Target, a bacterial DUF2187 domain-containing protein: MLYVGDLVKIIKIGNPNFGELGRVKELRSAVDDKWALVQTKDDEDYYRISELVMEQRHIPVEGVMEGEAL

Starting antibody Fv: VH: QVQLVQSGAEVKKPGSSVKVSCKASGGSISNDIIGWVRQAPGQGLEWMGVILAANGYTDYPQRFQGRVTITADESTATAYMELRSLRSDDTAVYYCARFQVLSPSSFYFDYWGQGTLVTVSS VL: DIQMTQSPSSLSASVGDRVTITCRASDMSKHGLNWYQHKPGEAPKLLIYSDSNLYTGVPSRFSGSGSGTDFTLTINNLQPEDFATYYCQQLLSDTISFGGGTKVEIK

Structure prediction before any mutation:
Amino acid sequence: MLYVGDLVKIIKIGNPNFGELGRVKELRSAVDDKWALVQTKDDEDYYRISELVMEQRHIPVEGVMEGEAL
Amino acid sequence: QVQLVQSGAEVKKPGSSVKVSCKASGGSISNDIIGWVRQAPGQGLEWMGVILAANGYTDYPQRFQGRVTITADESTATAYMELRSLRSDDTAVYYCARFQVLSPSSFYFDYWGQGTLVTVSS
Amino acid sequence: DIQMTQSPSSLSASVGDRVTITCRASDMSKHGLNWYQHKPGEAPKLLIYSDSNLYTGVPSRFSGSGSGTDFTLTINNLQPEDFATYYCQQLLSDTISFGGGTKVEIK
Repeated sequence: MLYVGDLVKIIKIGNPNFGELGRVKELRSAVDDKWALVQTKDDEDYYRISELVMEQRHIPVEGVMEGEAL
Repeated sequence: QVQLVQSGAEVKKPGSSVKVSCKASGGSISNDIIGWVRQAPGQGLEWMGVILAANGYTDYPQRFQGRVTITADESTATAYMELRSLRSDDTAVYYCARFQVLSPSSFYFDYWGQGTLVTVSS
Repeated sequence: DIQMTQSPSSLSASVGDRVTITCRASDMSKHGLNWYQHKPGEAPKLLIYSDSNLYTGVPSRFSGSGSGTDFTLTINNLQPEDFATYYCQQLLSDTISFGGGTKVEIK
């Protein structure tokens, strides 16, 4: 499950940000598609959840986590 | 230490399909990217695609798009590669390997299966 | 299409020799270049990653160098177990690409 604030790695081969780390800023769902807005050091862009690997979980103090199941 | 163990050699007729398995005997594949690479007789290594088992991400080179399907079963820690519409030039040793992506400049195949010979002949 | 060109395609050498294998990419990549060793009947083995980093357990007689489009694998003090085919590999555009291989044979 991916959550807002998680540190993720972009693993889509051929993507300009392949192998880069970024923070999940937003999560969006469509019928069979789940997307994350990911902020890298250079830019932010949308990625399918399947194109991301969670590197470090962000757990807000006393907060309810915002997330999509992976 | 994870070992990747592949299914045995196969002999196939042109026009048929083959499905090669790759089992991680020492652990899980849930957070692993598994890639497939083949080598035809007298040829070099050729990438066929990858899968991330946990979320179903797949990627294939354009020449294999539509002919190859890579799948994974997390419960059995097994990845599969299916190649359809086989031709004689698909005769090759097929390898699975763990693909590590550490950074944009650091990624590689570190653990390899033993290889599976697929022979396509009439 | 994007390709890796290895040279030579084969070479003959003796135990104790220094051998040099080159790999040239058809275009620049920001991604690191790797070297693998492949012996008949065995799976490939990773030797060098990210141009010049020695993978765990690989003897220090192996070294990688180069940048941009031109890369070199050097084997110092060649040993009997080093007779094999060597492949470079890089991500070029959207494809994981291997070089054509360099077979190192006993002279």

The site centred on the target's Ile11–Phe18 loop, flanked by strand residues Lys9, Gly19 and Glu20, with a neighbouring patch running from Ile49 to Val53. Binder residues are labelled HC (heavy chain) or LC (light chain) and numbered sequentially along each chain; unlabelled residues belong to the target. All structures and binding effects were computed rather than measured.

## Variant 1: HC Phe107Trp

Relative to the starting design, HC Phe107Trp was predicted to favor complex formation. This CDR-H3 position lay against Phe18 with either ring. Elsewhere, HC Asp59 gained a salt bridge to Lys12 and LC Leu91 reached Ile13, so the benefit may have been partly indirect. This variant became the baseline.

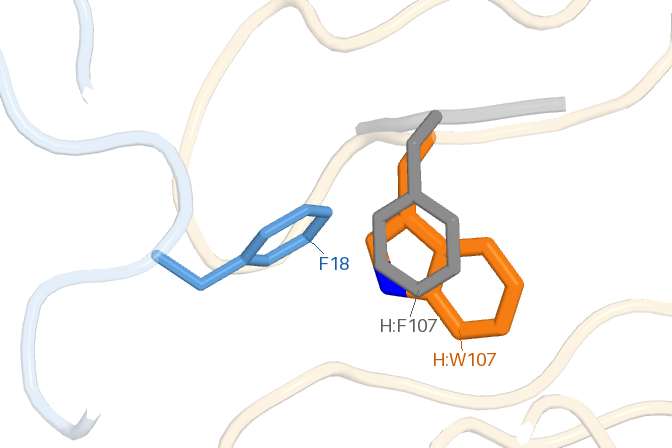
HC Phe107Trp beside Phe18, with the old side chain gray, the new one orange and target residues blue. Here and below, any dashes link polar atoms that lie close in one sampled model; a bond that most other predictions lack is treated as absent in the text.

## Variant 2: HC Val101Phe

The computed call for HC Val101Phe was that binding fell sharply. In CDR-H3, HC Val101 had touched Lys9 and Phe18 while its backbone hydrogen-bonded to Lys9. The variant yielded no reliable complex to inspect, but a phenyl ring may simply have been too bulky for that spot.

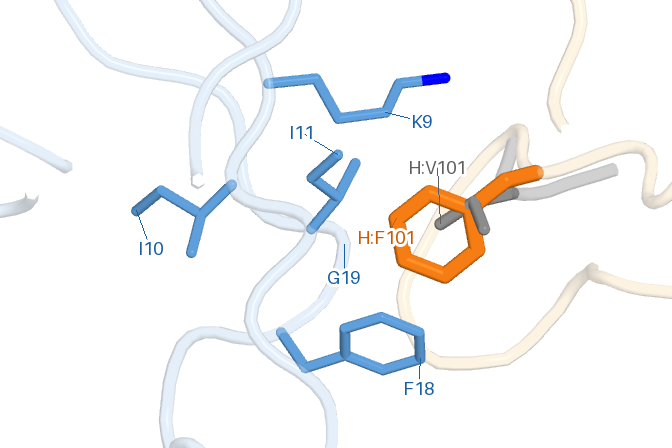
HC Val101Phe with Lys9, Ile10, Ile11, Phe18 and Gly19.

## Variant 3: HC Ile33Glu/LC Leu91Phe

Put simply, HC Ile33Glu/LC Leu91Phe was expected to make the binder stick far less tightly. HC Ile33 in CDR-H1 had rested on Ile11, and LC Leu91 in CDR-L3 on Ile13 and Phe18. No dependable pose emerged. Either a charge against a hydrophobic residue or crowding by the new ring could have been responsible.

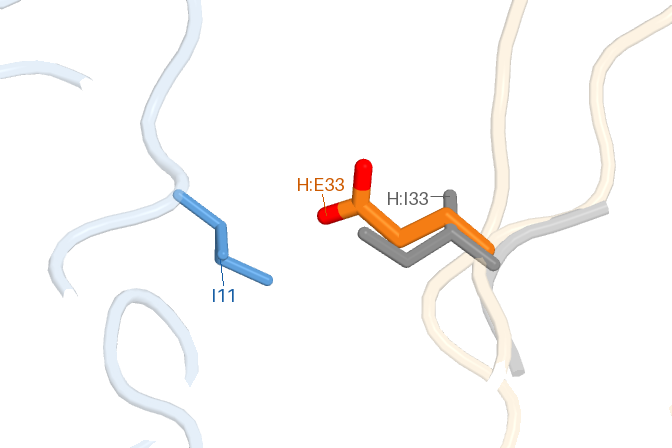
HC Ile33Glu near Ile11, laid onto the earlier design's pose.

## Variant 4: HC Tyr57Ile/LC Ser93Gln

In the HC Tyr57Ile/LC Ser93Gln variant, the modelled hold was much weaker, and the binder's placement uncertain. HC Tyr57 in CDR-H2 had contacted Ile11, Lys12 and Ser50 and hydrogen-bonded to the backbones of Ile11 and Ile13, bonds an isoleucine side chain cannot make. LC Ser93 had only grazed Gly14, making the tyrosine's loss the likelier cause, though it was not isolated.

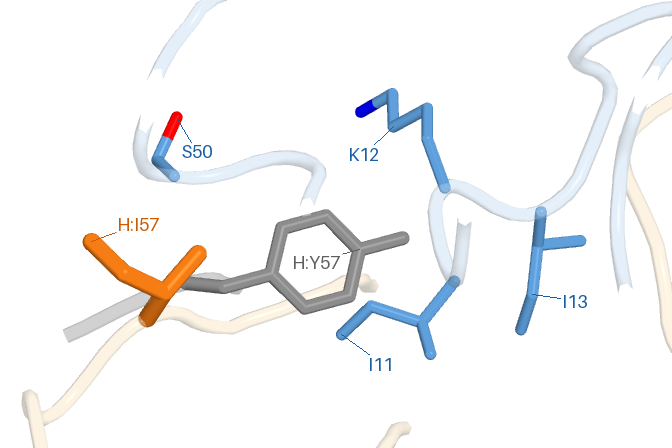
HC Tyr57Ile with Ile11, Lys12, Ile13 and Ser50.

## Variant 5: HC Val101Phe/HC Pro104Lys

Against the baseline, HC Val101Phe/HC Pro104Lys was predicted to strongly disfavor complex formation. HC Pro104 in CDR-H3 had sat on Gly19 and Glu20. A lysine there might in principle pair with Glu20, but no credible complex formed. Since HC Val101Phe had done similar damage alone, the lysine's own effect remained unknown.

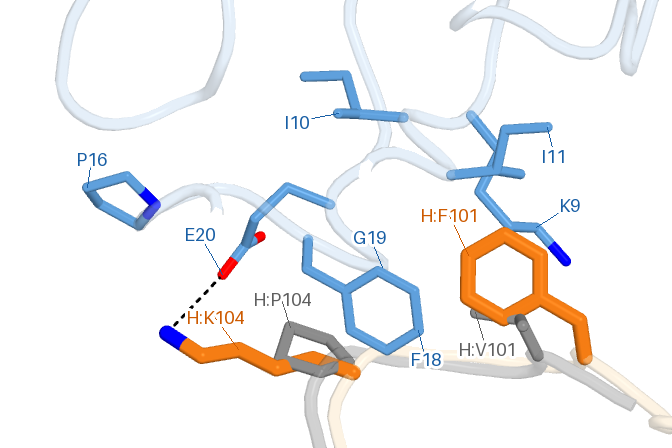
HC Val101Phe/HC Pro104Lys with Lys9, Ile11, Phe18, Gly19, Glu20 and nearby target residues.

## Variant 6: HC Asp59Lys/LC Leu91Phe

For HC Asp59Lys/LC Leu91Phe, predicted binding was far down, with no trustworthy pose. HC Asp59 in CDR-H2 had touched Ile13 and formed the salt bridge to Lys12, which a lysine could turn into repulsion. The LC mutation again put a ring where leucine had met Ile13 and Phe18, so the blame could not be divided.

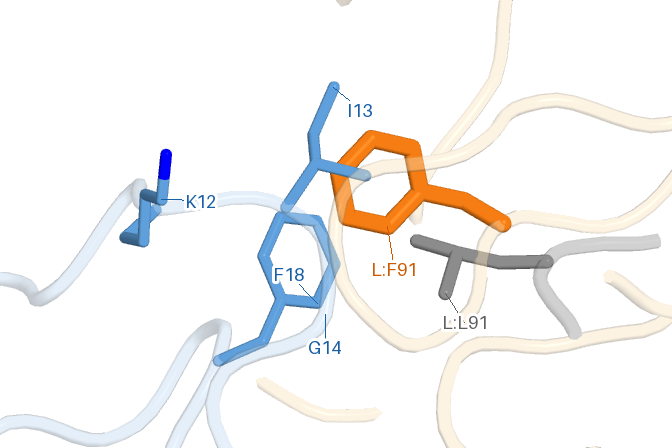
LC Leu91Phe with Lys12, Ile13, Gly14 and Phe18, laid onto the earlier design's pose.

## Variant 7: HC Tyr57Phe/LC Leu91Trp

HC Tyr57Phe/LC Leu91Trp left the binder sticking much less tightly in the prediction. Phenylalanine kept the ring but lacked the hydroxyl that presumably bonded to the Ile11 and Ile13 backbones, while tryptophan added considerable bulk beside Ile13 and Phe18. The complex could not be placed reliably, and either change might explain that.

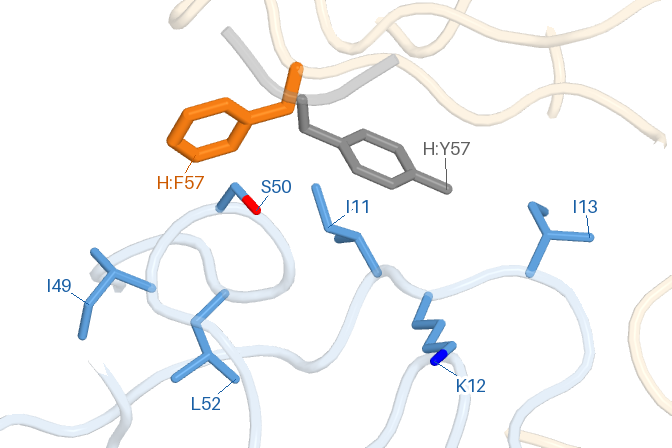
HC Tyr57Phe with Ile11, Lys12, Ile13, Ile49, Ser50 and Leu52.

## Variant 8: HC Ile33Glu/LC Lys30Ile

With HC Ile33Glu/LC Lys30Ile, the computed grip was far weaker and the pose unresolved. LC Lys30 in CDR-L1 had only brushed Pro16 in the baseline. That cast more suspicion on the glutamate facing hydrophobic Ile11, although it was never tested alone.

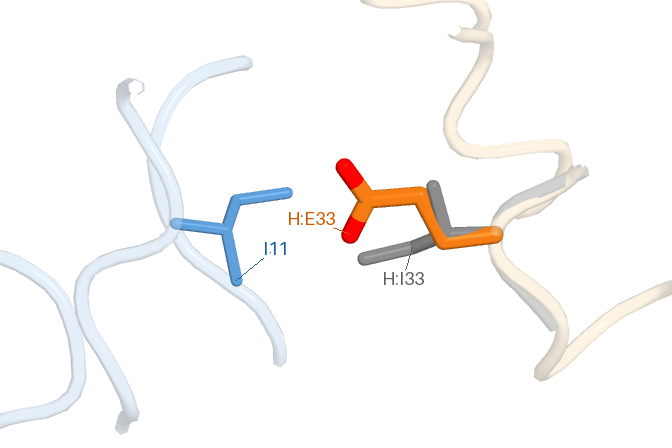
HC Ile33Glu beside Ile11, with the variant laid onto the earlier design's pose.

## Variant 9: HC Leu52Tyr/HC Asn55Thr

Compared with the baseline, HC Leu52Tyr/HC Asn55Thr favored the modelled complex. Both positions were in CDR-H2. The tyrosine touched Ile11 and Val53 as leucine had, perhaps covering them more fully. The threonine kept asparagine's contact and backbone hydrogen bond with Ser50 but lost the bond to Leu52.

HC Tyr57 reached Glu51 but gave up its hydrogen bond to Ile11, and the HC Asp59 salt bridge disappeared. Losing polar contacts while improving suggested a better overall fit, though neither mutation could be credited alone. Both were carried forward.

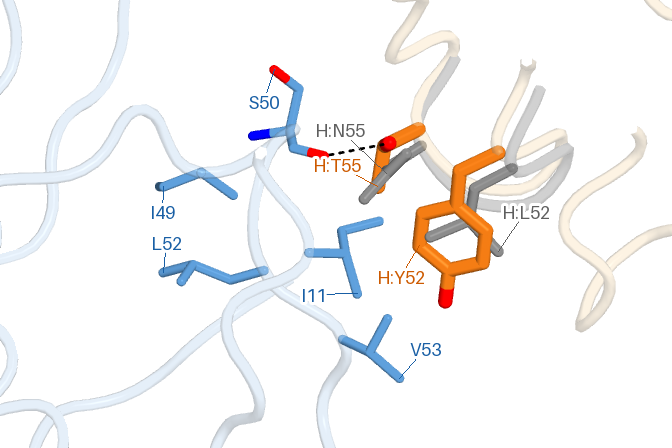
HC Leu52Tyr/HC Asn55Thr with Ile11, Ile49, Ser50, Leu52 and Val53.

## Variant 10: HC Ile33Leu

The call for HC Ile33Leu was that predicted binding stayed about flat. Leucine met Ile11 as isoleucine had, consistent with their similar size and hydrophobicity. HC Tyr57 regained its hydrogen bond to Ile11, while framework residue HC Trp47 lost touch with Ile13. The baseline stayed as it was.

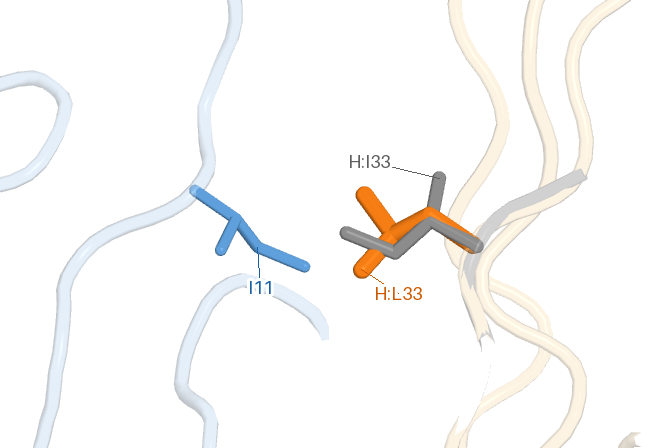
HC Ile33Leu next to Ile11.

## Variant 11: HC Ile33Leu/HC Trp107Asn

In short, HC Ile33Leu/HC Trp107Asn was expected to make the binder stick more tightly. The leucine still met Ile11 and the asparagine still met Phe18, while HC Trp47 lost Ile13 and HC Phe99 lost Phe18. Because the leucine alone had been neutral, the gain pointed to the asparagine, at least in this pairing. The contacts did not explain why, but this position evidently did not need a ring. The pair entered the baseline.

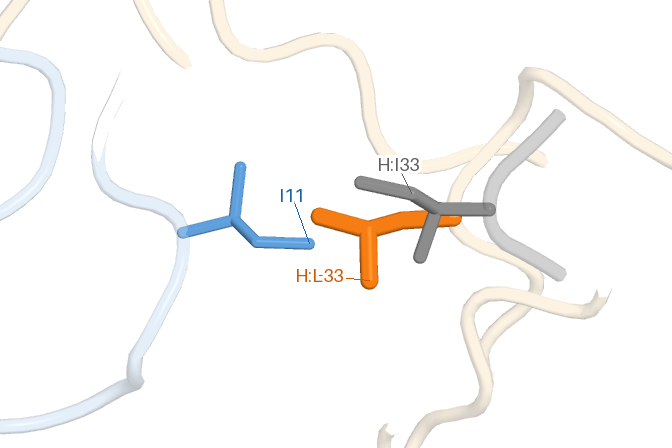
HC Ile33Leu with the target's Ile11.

## Variant 12: HC Asn107Ile/LC Asp94Asn

In the HC Asn107Ile/LC Asp94Asn variant, the predicted hold was much weaker. The isoleucine retained contact with Phe18, and LC Asn94 in CDR-L3 settled against Gly14, where aspartate had only skimmed Ile13 and Gly14. HC Trp47 even recovered Ile13, and HC Tyr57 its bond to Ile11. These contacts did not account for the drop; branching at HC 107 or the lost negative charge at LC 94 might have mattered.

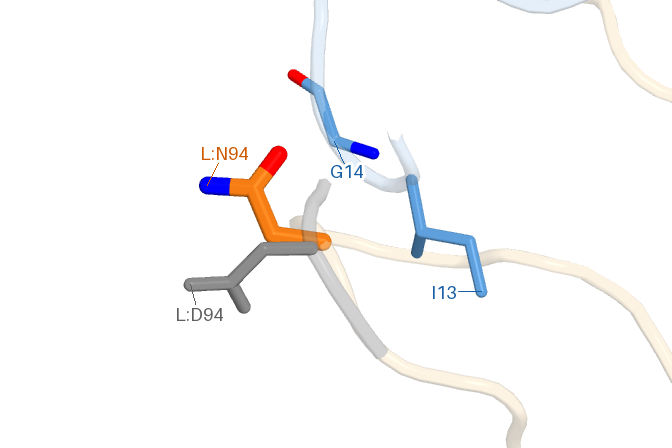
LC Asp94Asn with Ile13 and Gly14.

## Variant 13: HC Thr58Ile/LC Thr95Asn

Relative to the baseline, HC Thr58Ile/LC Thr95Asn was computed to favor complex formation. Neither position, in CDR-H2 and CDR-L3 respectively, touched the target consistently before or after. HC Trp47 regained contact with Ile13 as HC Asp59 lost it, so the effect was probably indirect, perhaps through loop positioning. Both mutations were kept.

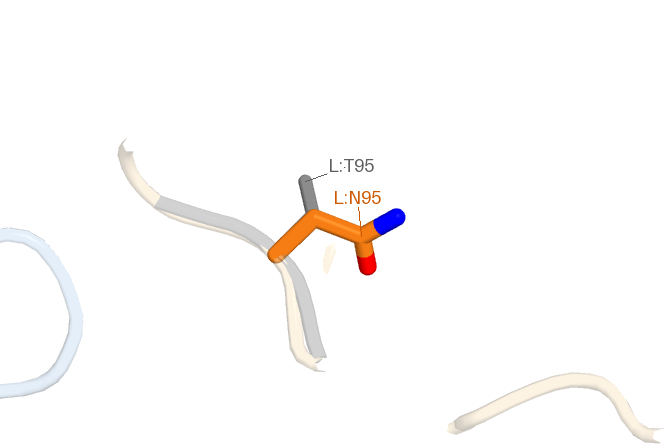
LC Thr95Asn, with no target residue close enough to be drawn.

## Variant 14: HC Tyr57Val/LC Ser93Asn

For HC Tyr57Val/LC Ser93Asn, the modelled call was a steep fall in binding. Tyrosine had spanned Ile11, Lys12, Ser50 and Glu51 and hydrogen-bonded to the Ile13 backbone; the short valine reached only Ser50. LC 93 remained marginal, brushing Ile13 as well as Gly14, and the returning HC Asp59–Lys12 salt bridge did not compensate. The missing tyrosine was the most plausible cause.

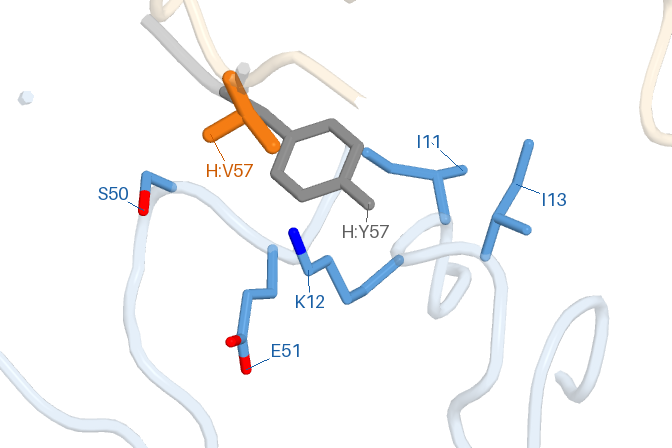
HC Tyr57Val with Ile11, Lys12, Ile13, Ser50 and Glu51.

## Variant 15: HC Tyr52Ile/HC Gly56Leu

Simply put, HC Tyr52Ile/HC Gly56Leu was predicted to make the binder stick less tightly. Isoleucine kept Ile11 but lost Val53, and the leucine gave up glycine's faint contact with Ser50. HC Val50 picked up Ile13, while HC Leu33 lost Ile11. Shorter reach at HC 52 or distortion of CDR-H2 without its glycine could have contributed.

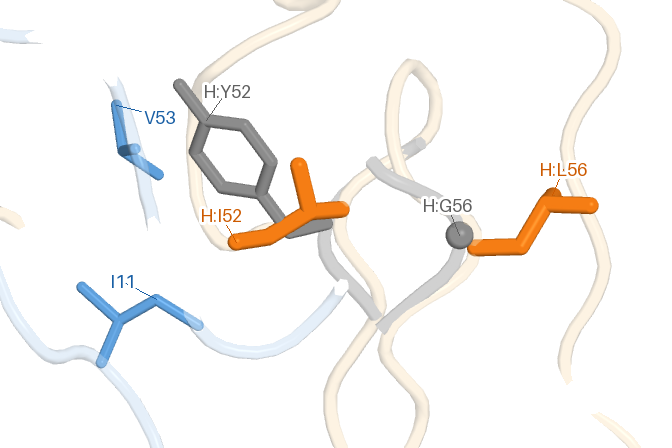
HC Tyr52Ile/HC Gly56Leu with Ile11 and Val53.

## What the predictions favored

The best design was variant 13: VH: QVQLVQSGAEVKKPGSSVKVSCKASGGSISNDLIGWVRQAPGQGLEWMGVIYAATGYIDYPQRFQGRVTITADESTATAYMELRSLRSDDTAVYYCARFQVLSPSSNYFDYWGQGTLVTVSS VL: DIQMTQSPSSLSASVGDRVTITCRASDMSKHGLNWYQHKPGEAPKLLIYSDSNLYTGVPSRFSGSGSGTDFTLTINNLQPEDFATYYCQQLLSDNISFGGGTKVEIK

It carried HC Ile33Leu/Leu52Tyr/Asn55Thr/Thr58Ile/Phe107Asn and LC Thr95Asn. Its predicted binding was far better than the starting design's, and its interface was modelled with confidence.

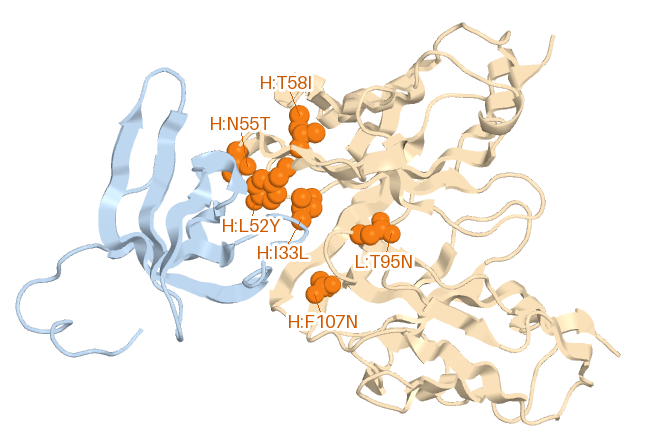
The final complex, with the target pale blue, the binder pale orange and side chains differing from the start as orange spheres.

The predictions favored tyrosine at HC 57, bridging the Ile11 loop and the Ser50 patch while hydrogen-bonding to the Ile13 backbone. Ile11 was best served by leucine or isoleucine at HC 33 and by tyrosine at HC 52, which also reached Val53. A small polar residue at HC 55 bonded to the Ser50 backbone, and HC Trp47 covered Ile13.

Around Phe18, the favored set was compact HC Val101, HC Asn107, LC His31 and LC Leu91. The HC Val101 backbone bonded to Lys9, LC Lys30 bonded to the Pro16 backbone, and HC Pro104 lay over Gly19 and Glu20. The salt bridge to Lys12 appeared dispensable.

The clearest thing to avoid was phenylalanine at HC 101. On evidence from paired mutations only, the predictions also argued against replacing HC Tyr57, putting glutamate at HC 33 or placing an aromatic ring at LC 91.